# Designing a minibinder against the Dyella pathogenicity locus protein

The target is the pathogenicity locus protein from Dyella, or possibly one domain of it.

Target sequence: MEQFSDWERGCLLDVPGIGLAVVSRLEQIGICTLDQLADAEVDDVLLQISTLLGAACWRTSPQARVAVMLAVALARHSAPLASSR

Starting binder: MEEEEDEEREEYRRQVKELIRDLKRLKRRRGSEDSPKSSFLKVLVAVLEEVMKSDLSKDELKVLRDVLASILKKLQR

In silico complex, binder last:
């Protein structure tokens, strides 16, 4: 299982709304760099993690949605945007 | 009632915006510092402003308010 670097993990965890559980979930669905996260869509990430957990209620959680929104926004601000399309 | 729900959501949005203003004041006070806290504040403000552009539900705004309150409490210690 690929993991965020210590620097990237530290950036995410500095935001109180983003905990170790969310970071681990991102890694489990194959997102392990801020560049990947910057390209992600919030709804897609929520769907993938809820599928992984088999827990649809996680996807509808406001806590989970805010955490993923914060993580994606952080990645977009902290890394070159994948907008080099 | 629909009207009551809209009023609650807008009140939470106002609370979140006020907390972001408080965070911006802290950023200005520490903006001349070349420190990890100053860099974190700049990123955090940008992140929060981007998230606030989304159409957030009442429950999402409540979560965000709690996050902001936690951040401000941490920075004031």
């Amino acid at each position: 299982m690929e993991q965020f670097s210590d620097w990237e993990r530290g950036c995410l965890l500095d935001v109180p709304g983003i905990g170790l559980a969310v970071v681990s979930r991102l890694e489990q669905i194959g997102i392990c760099t801020l560049d990947q996260l910057a390209d992600a869509e919030v709804d897609d990430v929520l769907l993938q993690i809820s599928t992984l957990l088999g827990a649809a209620c996680w996807r509808t959680s406001p806590q989970a949605r805010v955490a993923v929104m914060l993580a994606v926004a952080l990645a977009r601000h902290s890394a070159p945007l994948a907008s080099s399309r | 009632m629909e009207e009551e729900e809209d009023e609650e959501r807008e009140e939470y949005r106002r609370q979140v915006k006020e907390l972001i203003r408080d965070l911006k004041r802290l950023k200005r006070r520490r903006g001349s510092e070349d420190s990890p806290k100053s860099s974190f504040l700049k990123v955090l403000v940008a992140v929060l402003e981007e998230v606030m552009k989304s159409d957030l539900s009442k429950d999402e705004l409540k979560v965000l308010r709690d996050v902001l309150a936690s951040i401000l409490k941490k920075l004031q210690r």

All structures and outcomes here are computed predictions of binding, and none comes from an experiment.

1. The first design combines E50F and L56H. On the binder's second helix, E50 lies against the target's A73 and forms a salt bridge with its R76, while L56, in the following loop, touches target M69. The pair is predicted to diminish binding severely, and the starting binder remains the baseline. No reliable binding mode emerges, so there are no new contacts to interpret. Losing both a charge pair and a nonpolar contact is a plausible cause.

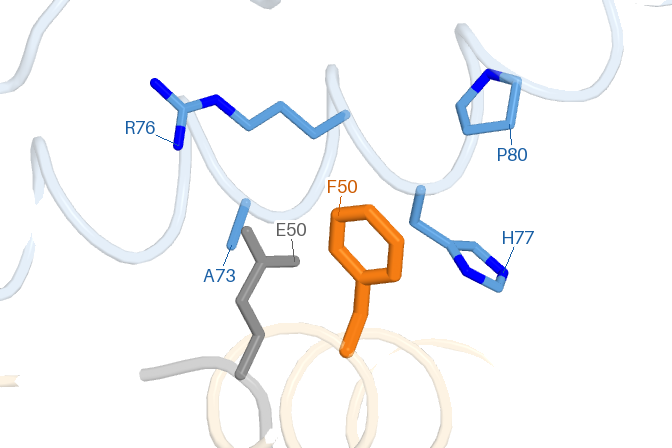
The E50F edit beside target A73, R76 and H77, with the old side chain in gray, the new one in orange and target residues in blue. The close-ups each come from a single predicted structure, whose polar contacts are dashed; the text counts only contacts that most of the models share.

2. Next come L48F, on the second helix, and I71L, on the third. L48 only grazes target L70, and I71 rests on P16 in a target loop. The modelled interface improves, and both edits enter the baseline. F48 reaches P16 and L70, L71 keeps the P16 contact, and binder L44 now meets target V15. The larger ring probably fills nonpolar space that leucine left open, though the edits are not tested separately.

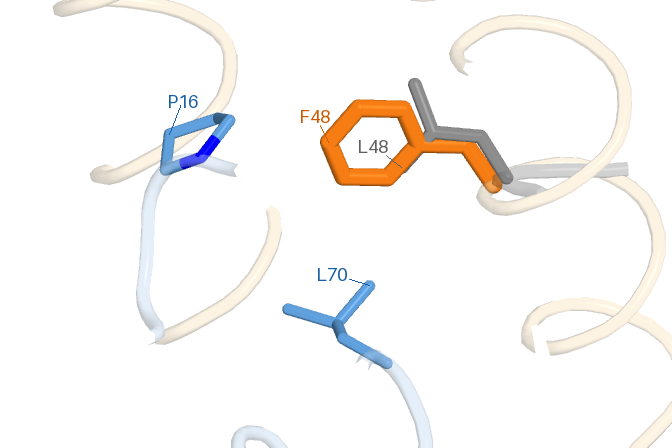
The L48F edit with target P16 and L70.

3. L44G removes the side chain touching target V15, and E60Q neutralizes a third-helix glutamate that lies along target P62, R65 and V66 and pairs with R65. This is predicted to destabilize the complex, so the baseline stands. G44 makes no lasting contact, and Q60 keeps its neighbours but loses the salt bridge. Either loss could matter, as could glycine's tendency to weaken a helix.

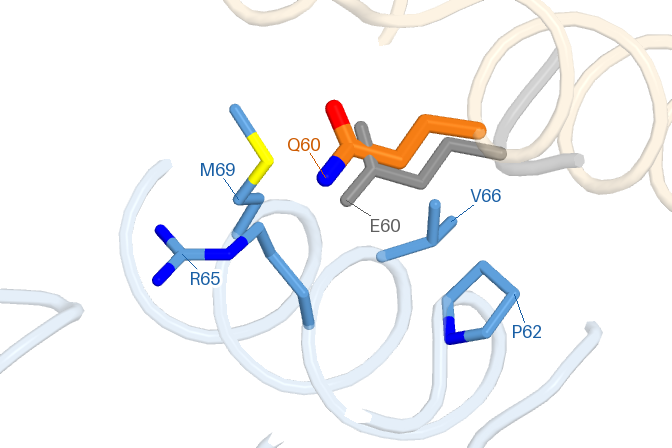
The E60Q edit among target P62, R65, V66 and M69.

4. F48A removes the ring lying on target P16 and L70, while V67I enlarges a third-helix residue that also touches P16. The combination is predicted to be deleterious and is dropped. I67 extends to target G17 and L70, but A48 falls short of the target, and binder L44 and L64 lose their contacts with V15 and V66. An extra carbon at 67 apparently cannot make up for the missing ring.

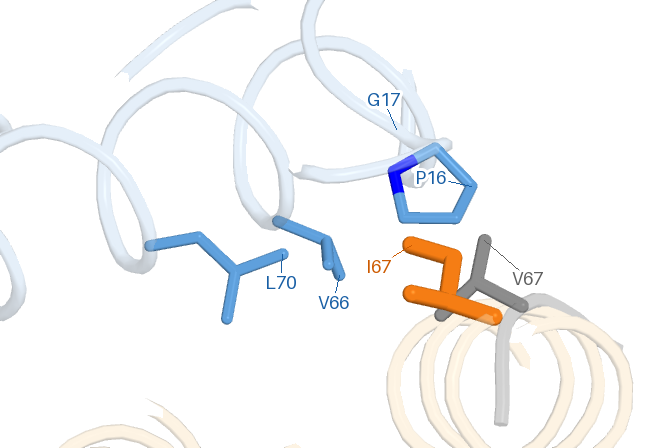
The V67I edit with target P16, G17, V66 and L70.

5. This design pairs F40Y with L64F. On the second helix F40 touches target D14 and L81, and on the third L64 touches target V66. The modelled interface deteriorates, and neither edit is kept. Y40 hydrogen-bonds to the D14 backbone but leaves L81, while F64 leaves V66 and only brushes L70. The new polar bond seems a poor exchange for the nonpolar packing.

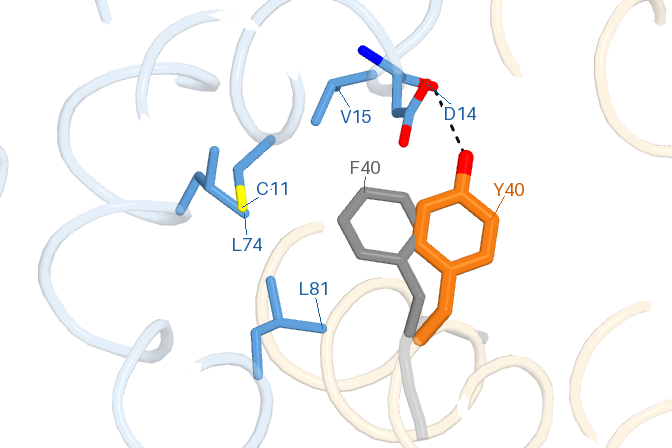
The F40Y edit near target C11, D14, V15, L74 and L81.

6. F48R and V63D introduce charges where F48 covers target P16 and L70 and where V63, on the third helix, sits against target P62, Q63 and V66. They are predicted to destabilize the complex greatly, and the baseline holds. The binder finds no dependable placement. Both sites are largely nonpolar, so the cost of stripping water from unpaired charges is a likely explanation.

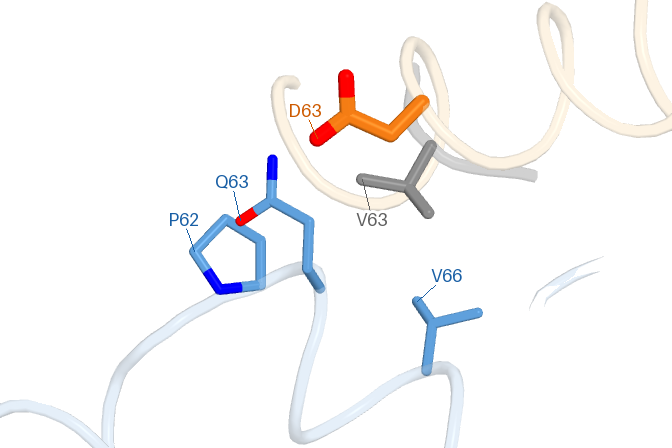
The V63D edit, overlaid on the baseline's pose, with target P62, Q63 and V66.

7. F40M and V43A alter neighbouring turns of the second helix, where F40 meets target D14 and L81, and V43 meets target H77 and L81. Together they are predicted to diminish binding and are set aside. M40 retains only D14, A43 has no persistent contact, and binder V47 slips off H77. Neither position now covers L81, suggesting that this end of the interface needs more nonpolar bulk.

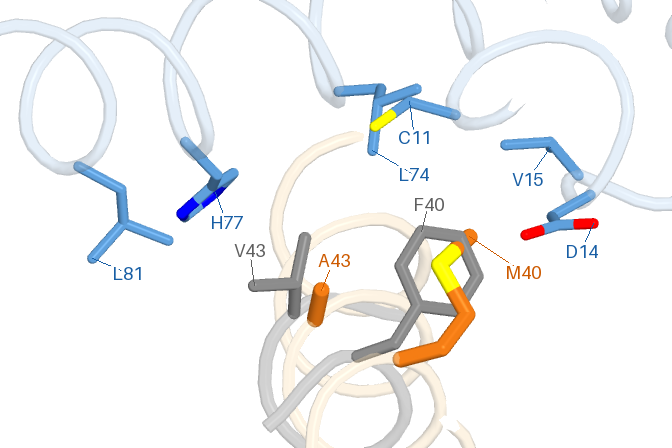
The F40M and V43A edits with target D14, H77, L81 and nearby residues.

8. D59E lengthens a third-helix acid that touches target P62, and L71I restores the original isoleucine against target P16. The result is predicted to be neutral, leaving the baseline as it is. Both contacts survive, although binder L44 loses V15. Leucine and isoleucine look interchangeable at 71, which points to F48 as the likelier source of the gain in design 2.

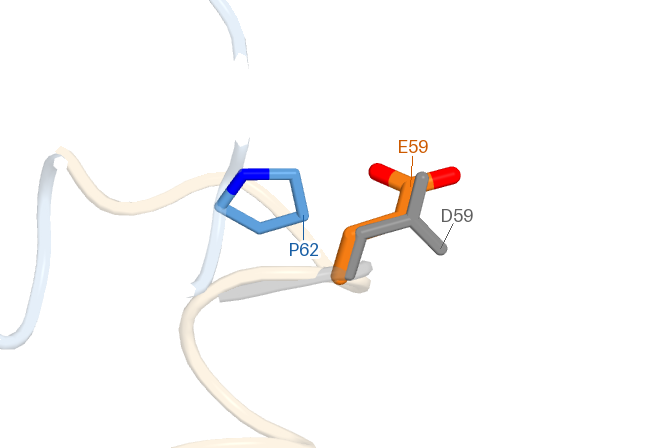
The D59E edit beside target P62.

9. E50Q and V51E shift an acid one position along the second helix. In the baseline, E50 touches target A73, pairs with R76 and hydrogen-bonds to H77, while V51 rests on target M69 and L70. The shift is predicted to be deleterious and is not retained. Q50 merely lies against H77, and E51 keeps only M69. Binder S70 gains target P16 as L44 loses V15. The acid has probably left a good partner for a nonpolar patch that offers none.

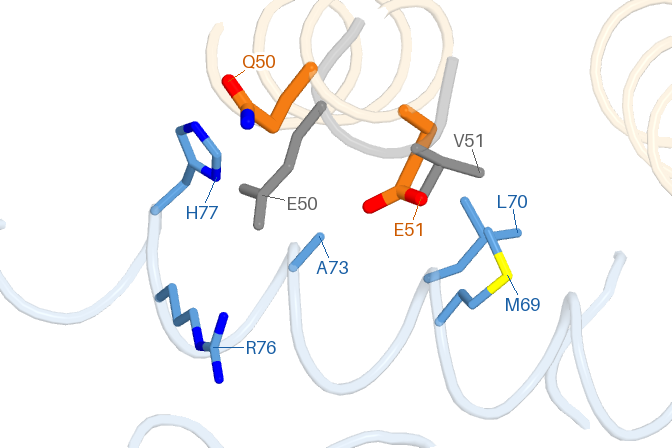
The V51E and E50Q edits with target M69, L70, A73, R76 and H77.

10. V63L enlarges the valine against target P62, Q63 and V66, and L71I again swaps the residue on target P16. Predicted binding is essentially unchanged, and so is the baseline. L63 holds Q63 and V66 but not P62, and I71 stays on P16. Binder L44 and V51 lose V15 and L70, respectively. Position 63 seems to tolerate a somewhat larger side chain that remains nonpolar.

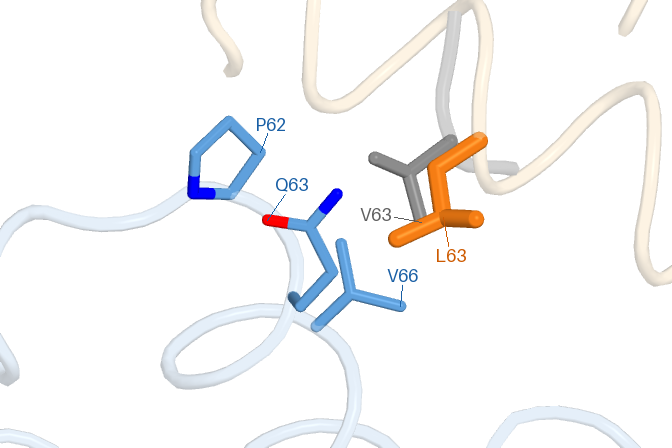
The V63L edit with target P62, Q63 and V66.

11. A46T and V47T add hydroxyls to the second helix, where A46 touches target H77 and V47 nestles among target L70, A73, L74 and H77. The modelled interface neither improves nor deteriorates appreciably, so the baseline stays. T46 keeps H77, while T47 keeps only A73 and L74. Elsewhere, binder L44 loses V15, S70 reaches target P16, and K74 hydrogen-bonds to the target's D14 backbone. Threonine's valine-like shape and these new contacts may offset the added polarity.

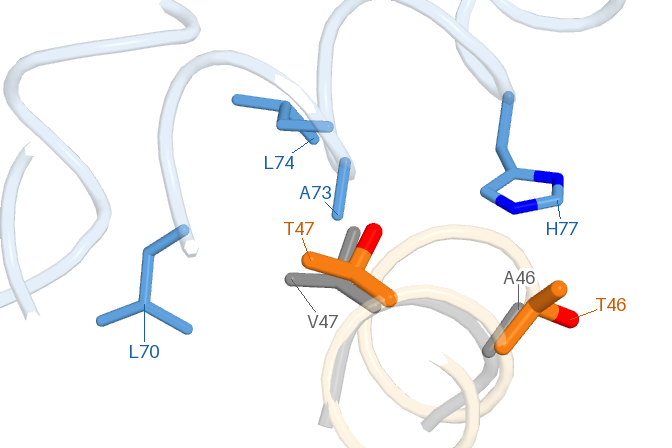
The V47T and A46T edits with target L70, A73, L74 and H77.

12. F40K puts a positive charge in place of the ring on target D14 and L81, and V51W puts a large ring in place of the valine on target M69 and L70. The modelled interface deteriorates sharply, and both are discarded. K40 forms a salt bridge with D14 but leaves L81, and W51 touches only M69. Binder E50 loses A73 and its R76 salt bridge, and L64 loses V66. The tryptophan may be prying its neighbour away from the target.

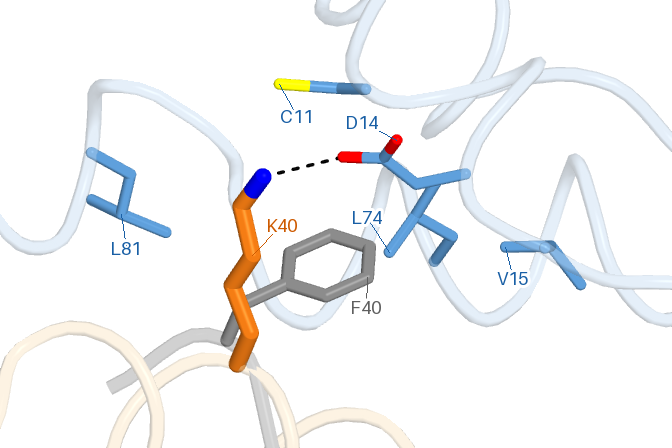
The F40K edit near target C11, D14, V15, L74 and L81.

13. L44W enlarges the residue on target V15, while E60R reverses the charge of the glutamate paired with target R65. The design is predicted to diminish binding and is not carried forward. W44 spreads across target D14, V15, L70 and L74, but R60 brings its positive charge close to R65, and binder L64 and L71 lose V66 and P16. Repulsion may outweigh the added packing, or the bulky ring may itself displace the third helix.

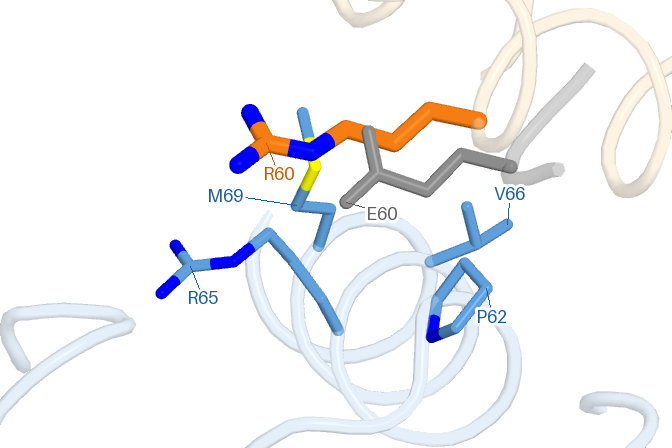
The E60R edit with target P62, R65, V66 and M69.

14. L44Y replaces the same leucine on target V15, and K74I replaces a third-helix lysine with no consistent target contact. These edits are predicted to boost binding, and both join the baseline. Y44 only skims target D14 and V15, and I74 skims P16. Binder V67 gains target G17 and L70, and S70 gains P16, while F40, V47 and L64 lose D14, L70 and V66, respectively. The third helix may settle better against the target loop, but the new side chains' faint contacts do not explain the gain.

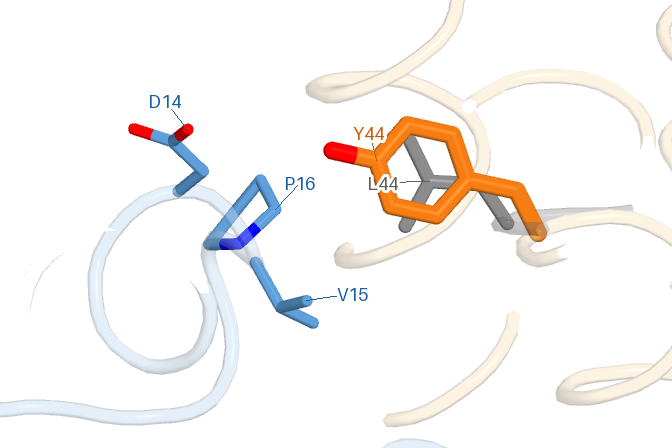
The L44Y edit beside target D14, V15 and P16.

15. G31A changes a first-helix residue with no regular target contact, and V67A trims the valine now touching target P16, G17 and L70. The pair is predicted to be neutral and is not adopted. A31 stays clear of the target, A67 keeps only P16, and binder L64 picks up L70. That contact may compensate for the smaller side chain, as may alanine's preference for helices.

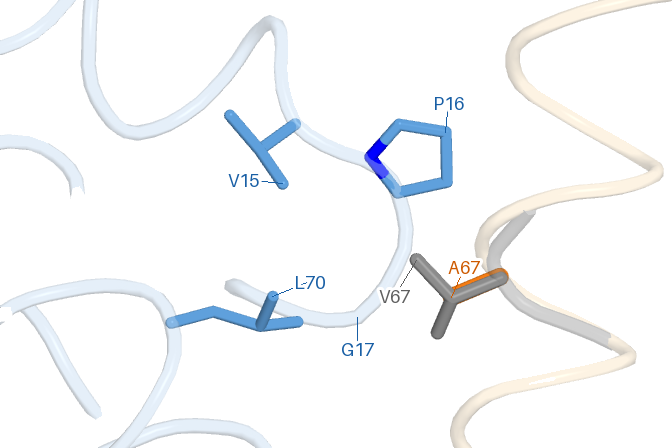
The V67A edit with target V15, P16, G17 and L70.

16. V43W and E60Y install aromatic rings where V43 meets target H77 and L81 and where E60 lies along target P62, R65 and V66, paired with R65. This is predicted to be strongly deleterious, and the baseline is retained. W43 leaves L81, touches target C11, L74, H77 and S78, and hydrogen-bonds to the L74 backbone. Binder E50 also presses on H77. Y60 keeps its neighbours but has no salt bridge. The added contacts apparently cannot offset that loss, or possible crowding by the tryptophan.

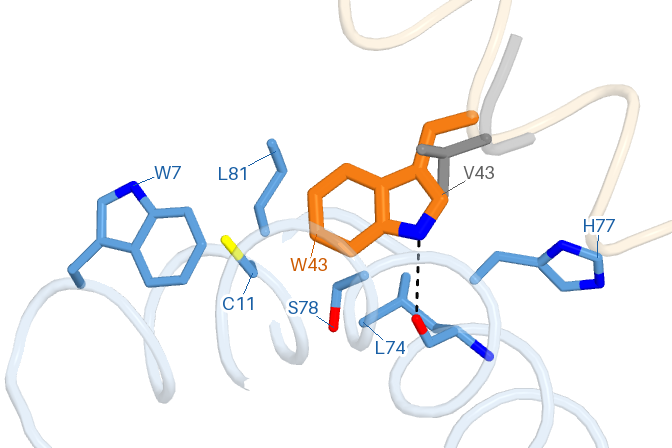
The V43W edit among target W7, C11, L74, H77, S78 and L81.

17. E50R reverses the charge that engages target R76 and H77 beside A73, and V51I slightly enlarges the valine on target M69 and L70. The edits are predicted to destabilize the complex substantially and are left out. I51 keeps both contacts and adds A73, but R50 hardly reaches H77 and has no salt bridge. Binder F40 and V43 both lose L81, and V43 also loses H77. An arginine facing R76 is the likelier culprit, perhaps shifting the second helix.

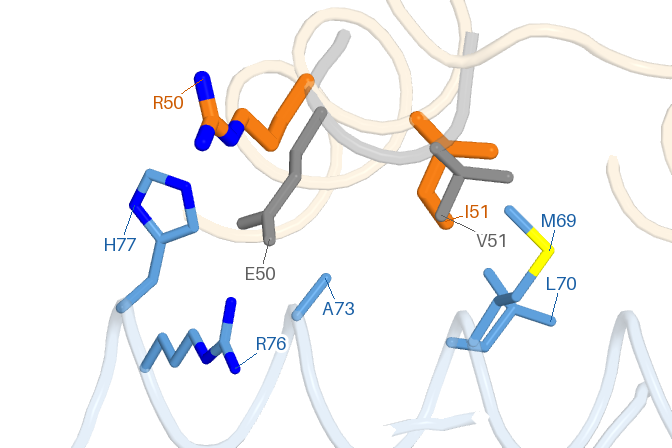
The V51I and E50R edits with target M69, L70, A73, R76 and H77.

The best overall is design 14, which carries L44Y, L48F, I71L and K74I and is predicted to bind far better than the starting binder, with a confidently modelled interface.

Final binder: MEEEEDEEREEYRRQVKELIRDLKRLKRRRGSEDSPKSSFLKVYVAVFEEVMKSDLSKDELKVLRDVLASLLKILQR

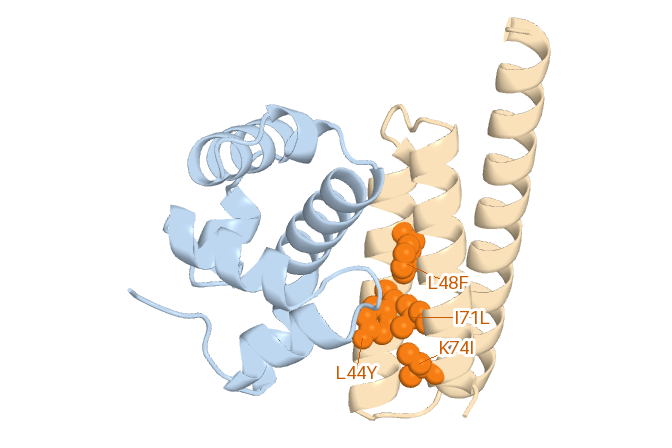
The final complex, with the target in pale blue, the binder in pale orange and side chains that differ from the start as orange spheres.

For this target, the predictions favor a nonpolar face on the binder's second and third helices, flanked by two acids. E50 pairs with target R76 and hydrogen-bonds to H77, and E60 pairs with target R65. Every design that replaces either acid fares worse in the models, although each also carries a second edit.

On the second helix, the preferred pattern is phenylalanine at 40 against target C11 and L81, valine at 43 against H77 and L81, and compact residues at 46 and 47 along A73, L74 and H77, where threonine is tolerated. Phenylalanine at 48 covers target L70, valine at 51 meets M69 and L70, and the loop's L56 also rests on M69. On the third helix, either acid suits 59 beside target P62, valine or leucine suits 63 against V66, and target P16 takes valine or alanine at 67 and leucine or isoleucine at 71. Y44 and I74 are favored as a pair, though neither packs firmly on the target.

The predictions argue against charges at the nonpolar positions 40, 48, 51 and 63, arginines facing the target's arginines, tryptophan at 43, 44 or 51, and removing bulk at 43, 44 or 48. Extra contacts are not enough in these models when they come at the expense of the existing packing or the two salt bridges.